# Substitutions in a nanobody directed at a bacterial four helix bundle protein

The surface covered by the nanobody lay on a bacterial four helix bundle protein, where the C-terminal helix ran close to the N-terminal segment. It combined aliphatic and aromatic side chains with polar groups, among them a glutamine and an aspartate.

Target sequence: MGIECFEQLDVWQESHQLVLLVYRDTGALPMDEKLGLVSQMRRSAVSVPANIAEGFKRRGTADKIRFYNIAQASLEELRYYFILCRDLEYGIAYDSSVEKAERVGKMLNALIKSIERSL

Starting nanobody sequence: QLQLVESGGGLVQAGGSLRLSCTASGSTGIMGWFRQGPGKEREFVASIYVDGDFIYYADSVKGRFTISRDNAKNTLYLQMNSLKSEDTAVYYCAASRVPYSRRYFDHWGKGTRVTVSS

This is the structural model for those sequences.
């Protein structure tokens, strides 16, 4: 029972759930934001599990870390958008969104640190 | 090669307690316990990330079992309380250097037998 596909990765599963939350929350943003903040939030959210999936498939250790780090950067960008939505009073589920992002961040950090330790 | 050695198995009466240990030969990103009862498939019991941030339990053991680890000693523990006859199994320590999954592990111990008598 080995790891054969990205769907089996805990961090991918958690980040995918974060994407679903973002799509639900951004559906209620003002119409003015459809091509602005909605688009940017969804793009950064999707980038997280997408880069995890790509990093998993990459063969070299350094290359894997590069893609997992891109996922970290996208997650940090998304955290900014959560803060912005809160401060603009757009009515997102801020506390739960931040909690999910923090969980994904901790998993990514543990993943990268473990891979770096094997270099 | 990462090696895992379990200890602490034995015979215990229902309602009793037992503590399992597993010593790893090096550092791990995630460790866990699985078990295989007579005539049953191997099943997940509990797992813990190296930093202790994420701990997972099977529903059947929640509230009765506690997983922990001592990273300085590379040792994983399973405190089993309120034992039932259904907990009778060979218990396996599992570990992976990279914490990809709480369910799929790269390295396995040989197991330690726990028998719960009525």

All structures and binding outcomes described here were computational predictions rather than measurements. Residues were numbered sequentially along each chain, without an antibody numbering scheme. Each variant carried one substitution in the incumbent, the best nanobody up to that point.

## 1. Valine in place of Tyr100

Binder Tyr100 rested against target Leu9, Phe56 and Leu111, hydrogen-bonded to target Tyr68, and paired its backbone with that of target Asp10. With valine introduced, predicted affinity fell sharply. No reliable binding pose emerged, but valine was probably too short to fill the space occupied by the ring.

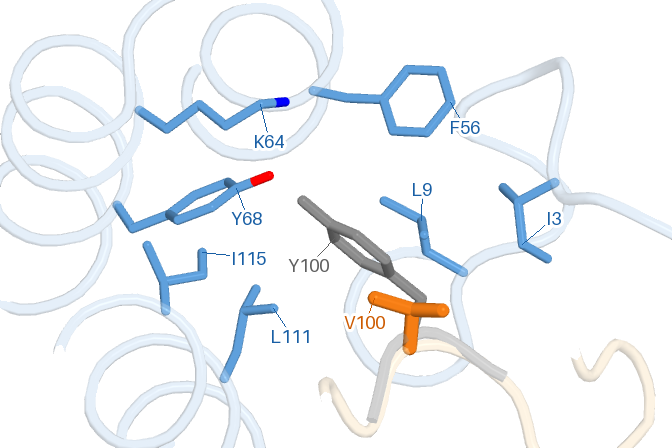
Valine (orange) in place of Tyr100 (gray), with target residues in blue, including Leu9, Phe56, Tyr68 and Leu111. Here and below, any dashes link polar atoms that lie close in one sampled model; the text follows the consensus of the predictions, so the two can differ.

## 2. Asparagine in place of Tyr104

Binder Tyr104 lay against target Met1, Ile3 and Gln8. Asparagine here was computed to be highly unfavorable. The complex could not be modelled with confidence, which left the cause uncertain.

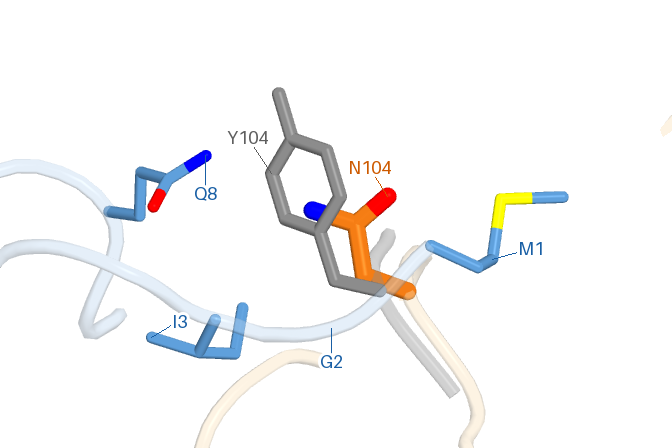
Asparagine in place of Tyr104, with target Met1, Ile3 and Gln8.

## 3. Serine in place of Arg102

Binder Arg102 hydrogen-bonded to target Asp10 through its backbone alone. The serine variant was a better predicted binder and became the incumbent. Serine kept that bond and added one from its hydroxyl, while binder Ser101 settled against target Ile3. A short hydrogen-bond donor apparently suited the aspartate better than a long, flexible cation.

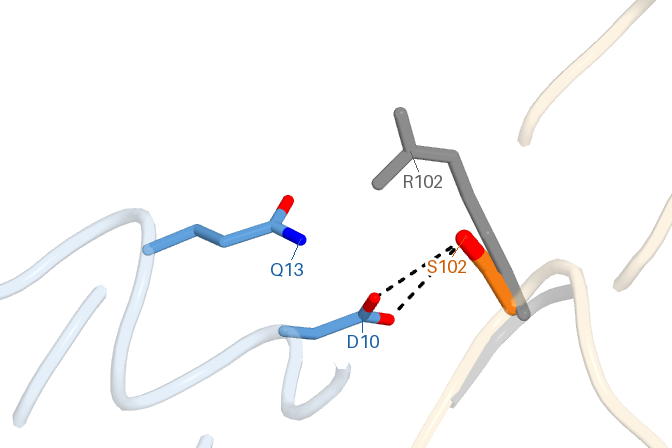
Serine in place of Arg102, with target Asp10 and Gln13.

## 4. Leucine in place of Tyr49

Binder Tyr49 also hydrogen-bonded to target Asp10. With leucine, the modelled interface became much weaker. Leucine made no persistent contact, suggesting that the reach and hydroxyl of tyrosine mattered.

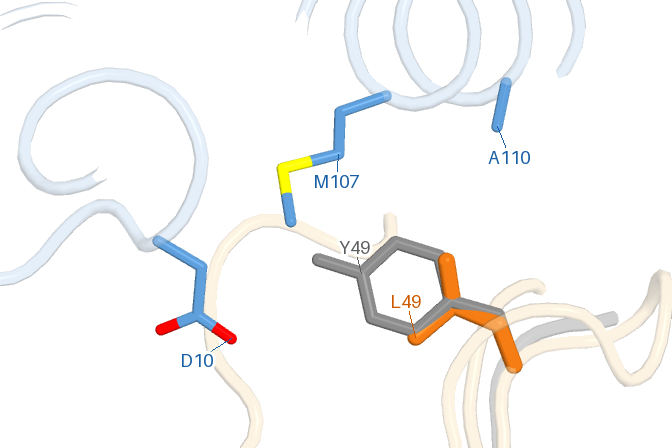
Leucine in place of Tyr49, with target Asp10, Met107 and Ala110.

## 5. Glutamine in place of Tyr104

In the incumbent, Tyr104 contacted target Ile3 and Gln8. On introduction of glutamine, expected affinity dropped steeply. As with asparagine, the other neutral amide, there was no dependable pose to interpret.

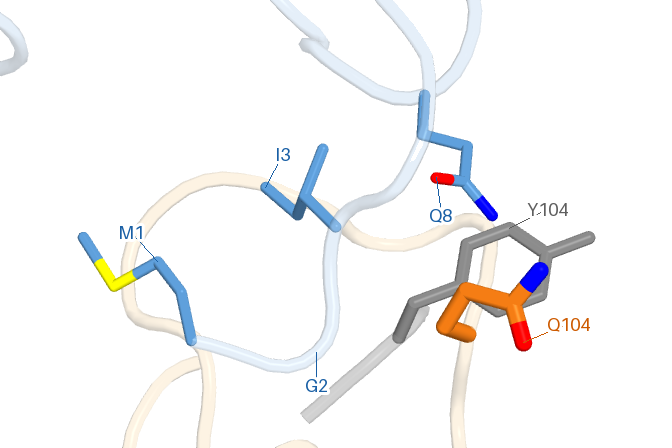
Glutamine in place of Tyr104, with target Met1, Ile3 and Gln8.

## 6. Valine in place of Pro99

Binder Pro99 sat against Ala110, Leu111 and Ser114 of the target's C-terminal helix. Valine was predicted to be favorable and was carried forward. It gave up target Leu111 but gained a backbone hydrogen bond to target Ser114. Binder Tyr100 lost its bond to target Tyr68 and took over from binder Ser101 in touching target Ile3. Removing the proline ring frees a backbone NH and relaxes the loop, either of which may have allowed the new bond.

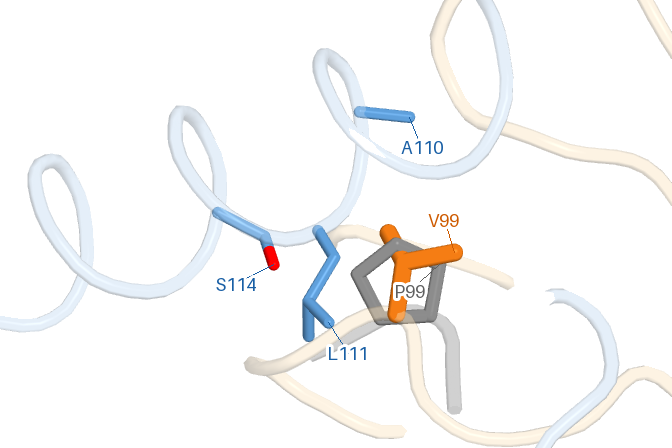
Valine in place of Pro99, with target Ala110, Leu111 and Ser114.

## 7. Aspartate in place of Tyr104

Binder Tyr104 now covered target Met1, Ile3 and Gln8. The aspartate variant was predicted to bind about as well as the incumbent, which was retained. Aspartate touched target Ile3 and hydrogen-bonded to target Gln8, whose backbone lost its bond to binder Ser101. A salt bridge also formed between binder Asp51 and target Arg117. These gains may have offset the missing ring, although the incumbent had changed since the amides were tried, so charge alone could not be credited.

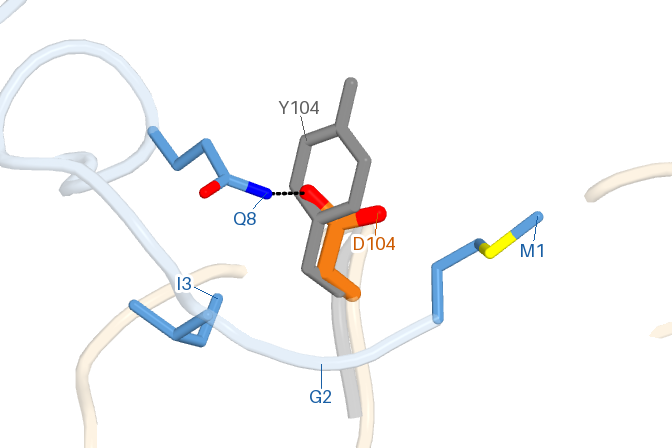
Aspartate in place of Tyr104, with target Met1, Ile3 and Gln8.

## 8. Leucine in place of Val98

Binder Val98 made a hydrophobic contact with target Ile115. With leucine, the computed interface became neither stronger nor weaker, and valine stayed. Leucine also reached target Ser114, but the extra bulk seemed to add little.

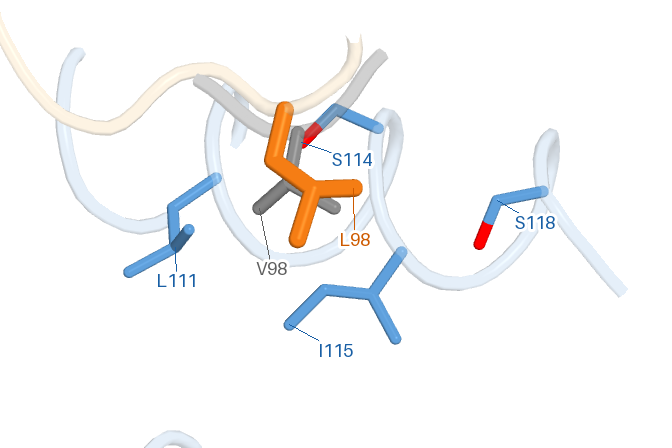
Leucine in place of Val98, with target Ser114 and Ile115.

## 9. Threonine in place of Val98

Threonine resembles in shape the valine that lay against target Ile115. With it introduced, predicted affinity fell. It only grazed target Leu111, Ser114, Ile115 and Ser118. Since leucine was tolerated, the likely cause was a polar hydroxyl facing a nonpolar patch.

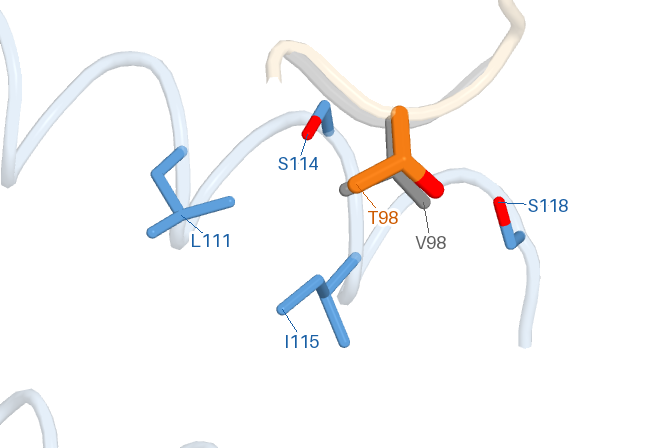
Threonine in place of Val98, with target Leu111, Ser114, Ile115 and Ser118.

## 10. Histidine in place of Phe105

Binder Phe105 shared a backbone hydrogen bond with target Met1. Histidine had no appreciable predicted effect and was not adopted. The bond persisted, suggesting that either flat ring could support it.

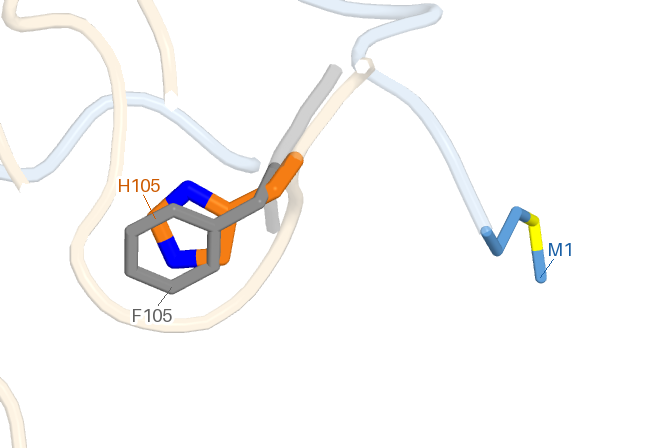
Histidine in place of Phe105, with target Met1.

## 11. Glutamine in place of Asp53

Binder Asp53 only brushed target Lys106. The glutamine variant was about as good a modelled binder as the incumbent and did not displace it. Its contacts with target Lys106 and Ala110 were marginal, so the charge here probably mattered little.

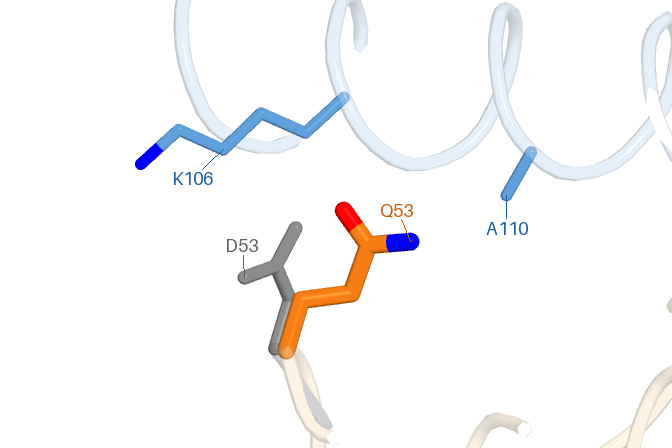
Glutamine in place of Asp53, with target Lys106 and Ala110.

## 12. Aspartate in place of Ser96

Binder Ser96 had no lasting contact with the target. With aspartate, the predicted interface became stronger, and this variant took over as incumbent. Aspartate itself scarcely reached target Ile3. However, binder Asp106 now lay against that isoleucine and hydrogen-bonded to its backbone, while binder Tyr104 released it. The benefit was thus probably indirect, arising from a shift in the loop.

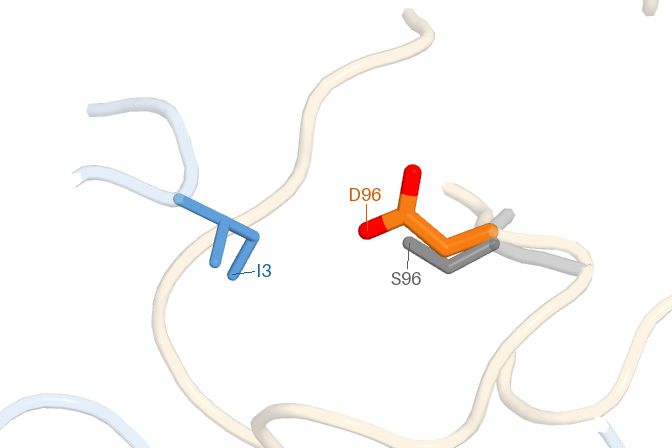
Aspartate in place of Ser96, with target Ile3.

## 13. Leucine in place of Phe105

Binder Phe105 still held its backbone bond to target Met1. Once leucine was introduced, computed affinity declined. Leucine merely skimmed target Met1 and Gly2, binder Tyr104 lost target Met1, and binder Asp106 lost its hold on target Ile3. An aromatic ring may have kept this stretch aligned with the target's N-terminus.

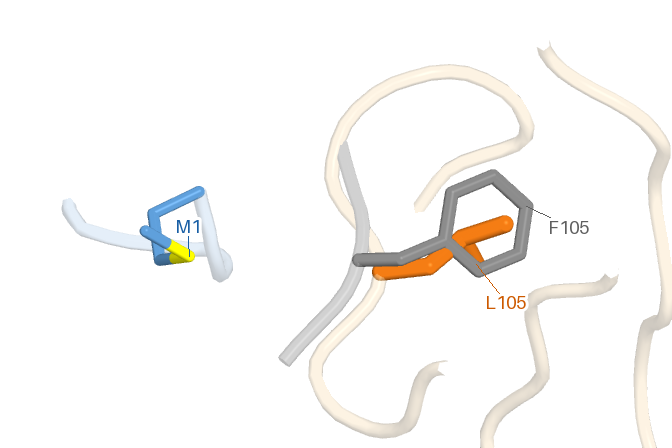
Leucine in place of Phe105, with target Met1.

## 14. Leucine in place of Arg97

Binder Arg97 made glancing contact with target Ser114 and Ser118. Leucine was predicted to be neutral, and arginine remained. The contacts stayed equally faint, consistent with a peripheral position.

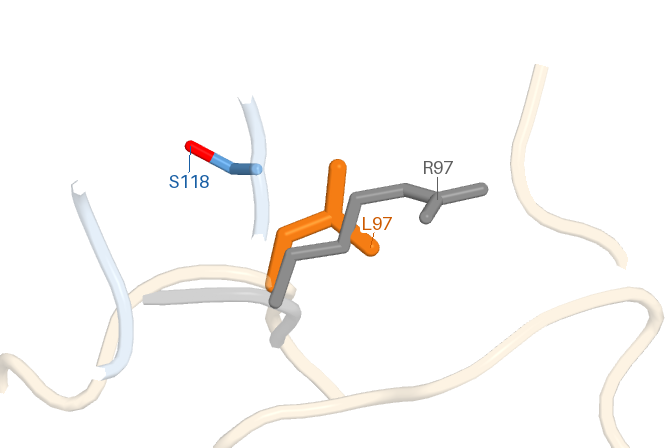
Leucine in place of Arg97, with target Ser118.

## 15. Threonine in place of Ser101

Binder Ser101 hydrogen-bonded to the backbone of target Gln8. The threonine variant was a far worse predicted binder than the incumbent. Threonine kept that bond, added one to target Asp10 and, along with binder Tyr104, touched target Ile3. However, binder Val99 lost target Ala110, and binder Tyr104 and Phe105 lost target Met1. Accommodating the extra methyl group may have displaced the surrounding loop.

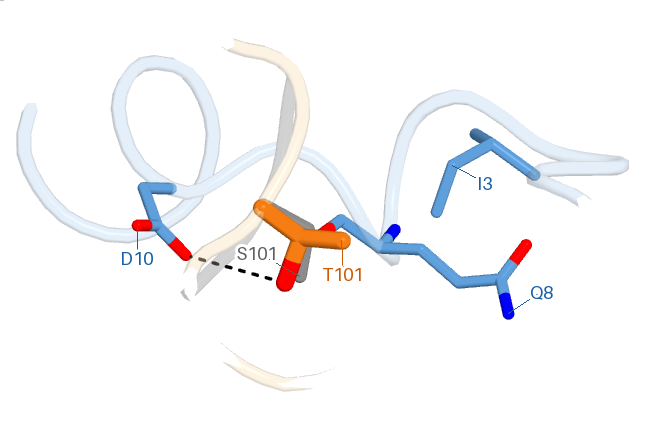
Threonine in place of Ser101, with target Ile3, Gln8 and Asp10.

## 16. Valine in place of Ile30

Binder Ile30 did not consistently touch the target. With valine, the modelled interface was essentially as strong as before, and the incumbent stood. Valine likewise made no stable contact, which probably explained the indifference.

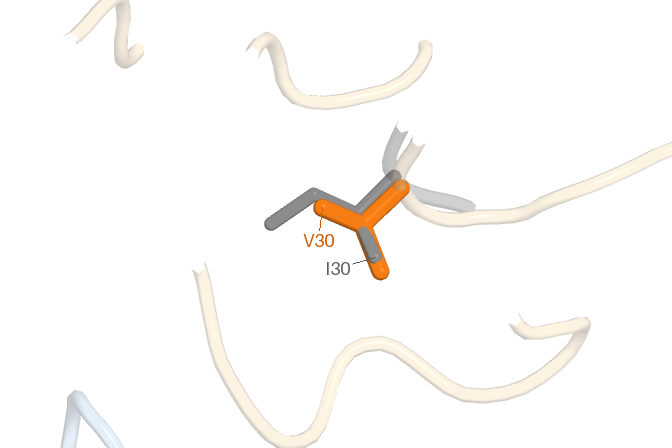
Valine in place of Ile30, with no target residue near enough to be drawn.

## 17. Lysine in place of Ser101

Lysine replaced the small side chain bonded to the backbone of target Gln8. Expected affinity fell greatly. No trustworthy pose was obtained, but together with the threonine result this suggested a site with little room to spare.

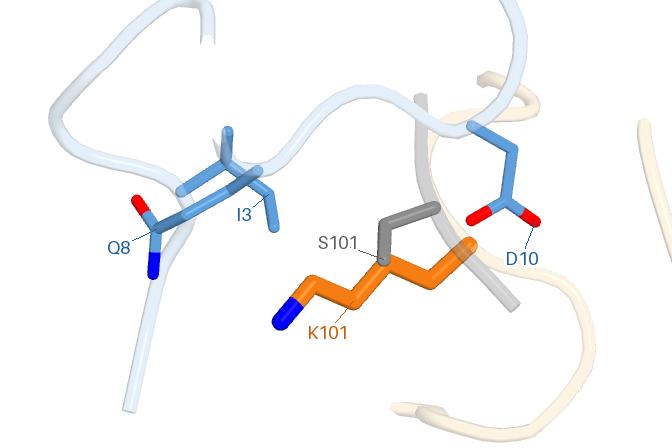
Lysine in place of Ser101, with target Ile3, Gln8 and Asp10.

## 18. Histidine in place of Arg97

Binder Arg97 lay just within reach of target Ser114 and Ser118. Histidine had no clear computed effect and was not kept. It made the same light contacts, again implying little need for a positive charge.

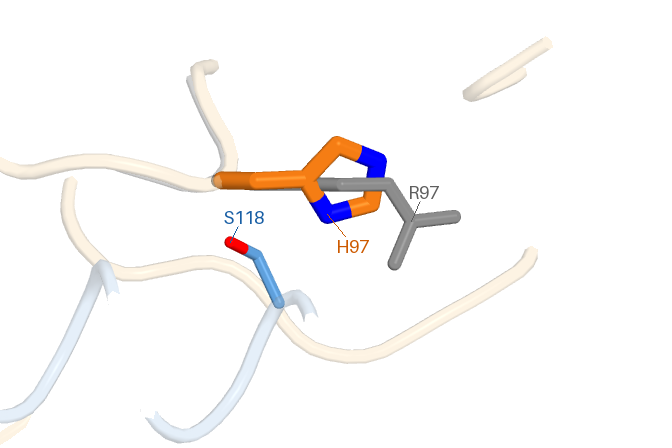
Histidine in place of Arg97, with target Ser118.

## 19. Lysine in place of Ser102

Binder Ser102 engaged target Asp10 through both backbone and hydroxyl. The lysine variant was a worse predicted binder than the incumbent. Lysine kept the backbone bond, lay against the aspartate and formed a salt bridge with it. As with arginine, the cost of ordering and desolvating a long cation may have outweighed the attraction.

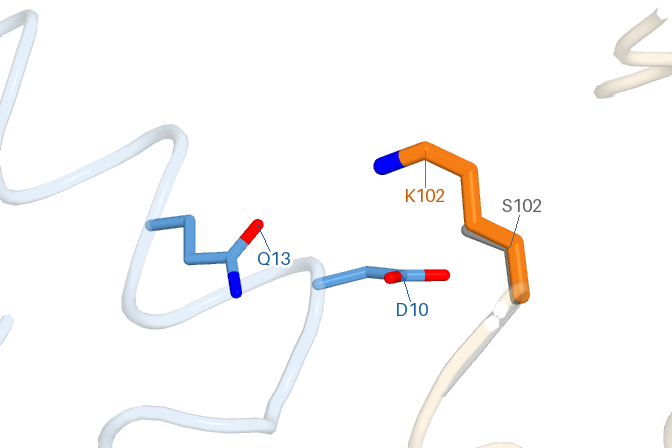
Lysine in place of Ser102, with target Asp10 and Gln13.

## The preferred design and the target's requirements

The best design carried aspartate in place of Ser96, valine in place of Pro99 and serine in place of Arg102. Its predicted binding was far better than that of the starting nanobody, and its interface was modelled with confidence.

Final sequence: QLQLVESGGGLVQAGGSLRLSCTASGSTGIMGWFRQGPGKEREFVASIYVDGDFIYYADSVKGRFTISRDNAKNTLYLQMNSLKSEDTAVYYCAADRVVYSSRYFDHWGKGTRVTVSS

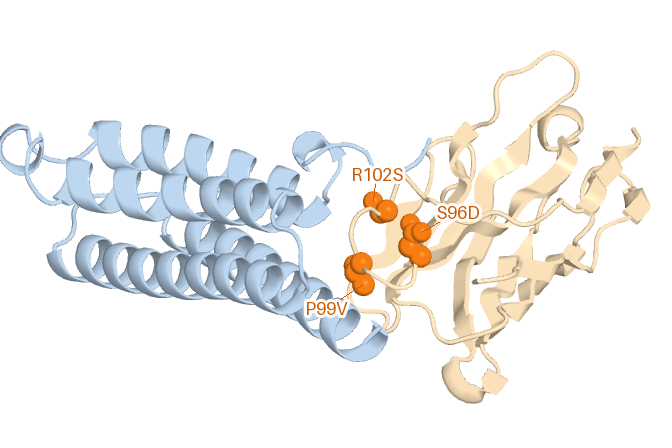
The final complex, with the target pale blue, the binder pale orange and the side chains differing from the start as orange spheres.

The predictions favored a binder that met target Asp10 with hydroxyl groups from Tyr49 and Ser102, and set the large ring of Tyr100 among target Ile3, Leu9, Phe56 and Leu111. Against the C-terminal helix, they favored a nonpolar side chain at binder position 98 and valine over proline at 99. Binder Phe54 also lay on target Arg103, Lys106 and Met107, and binder Asp51 paired with target Lys113, though neither position was varied.

Along the target's N-terminal segment, the predictions favored a binder with aspartate at 96, a small serine at 101 and an aromatic ring at 105. Tyrosine served at 104, where aspartate was the only tolerated alternative tried. Binder positions 30, 53 and 97 were indifferent to the substitutions examined. The choices to avoid, by these predictions, were aliphatic replacements for the tyrosines at 49 and 100, threonine at 98, added bulk at 101, long cations at 102, neutral amides at 104 and leucine at 105.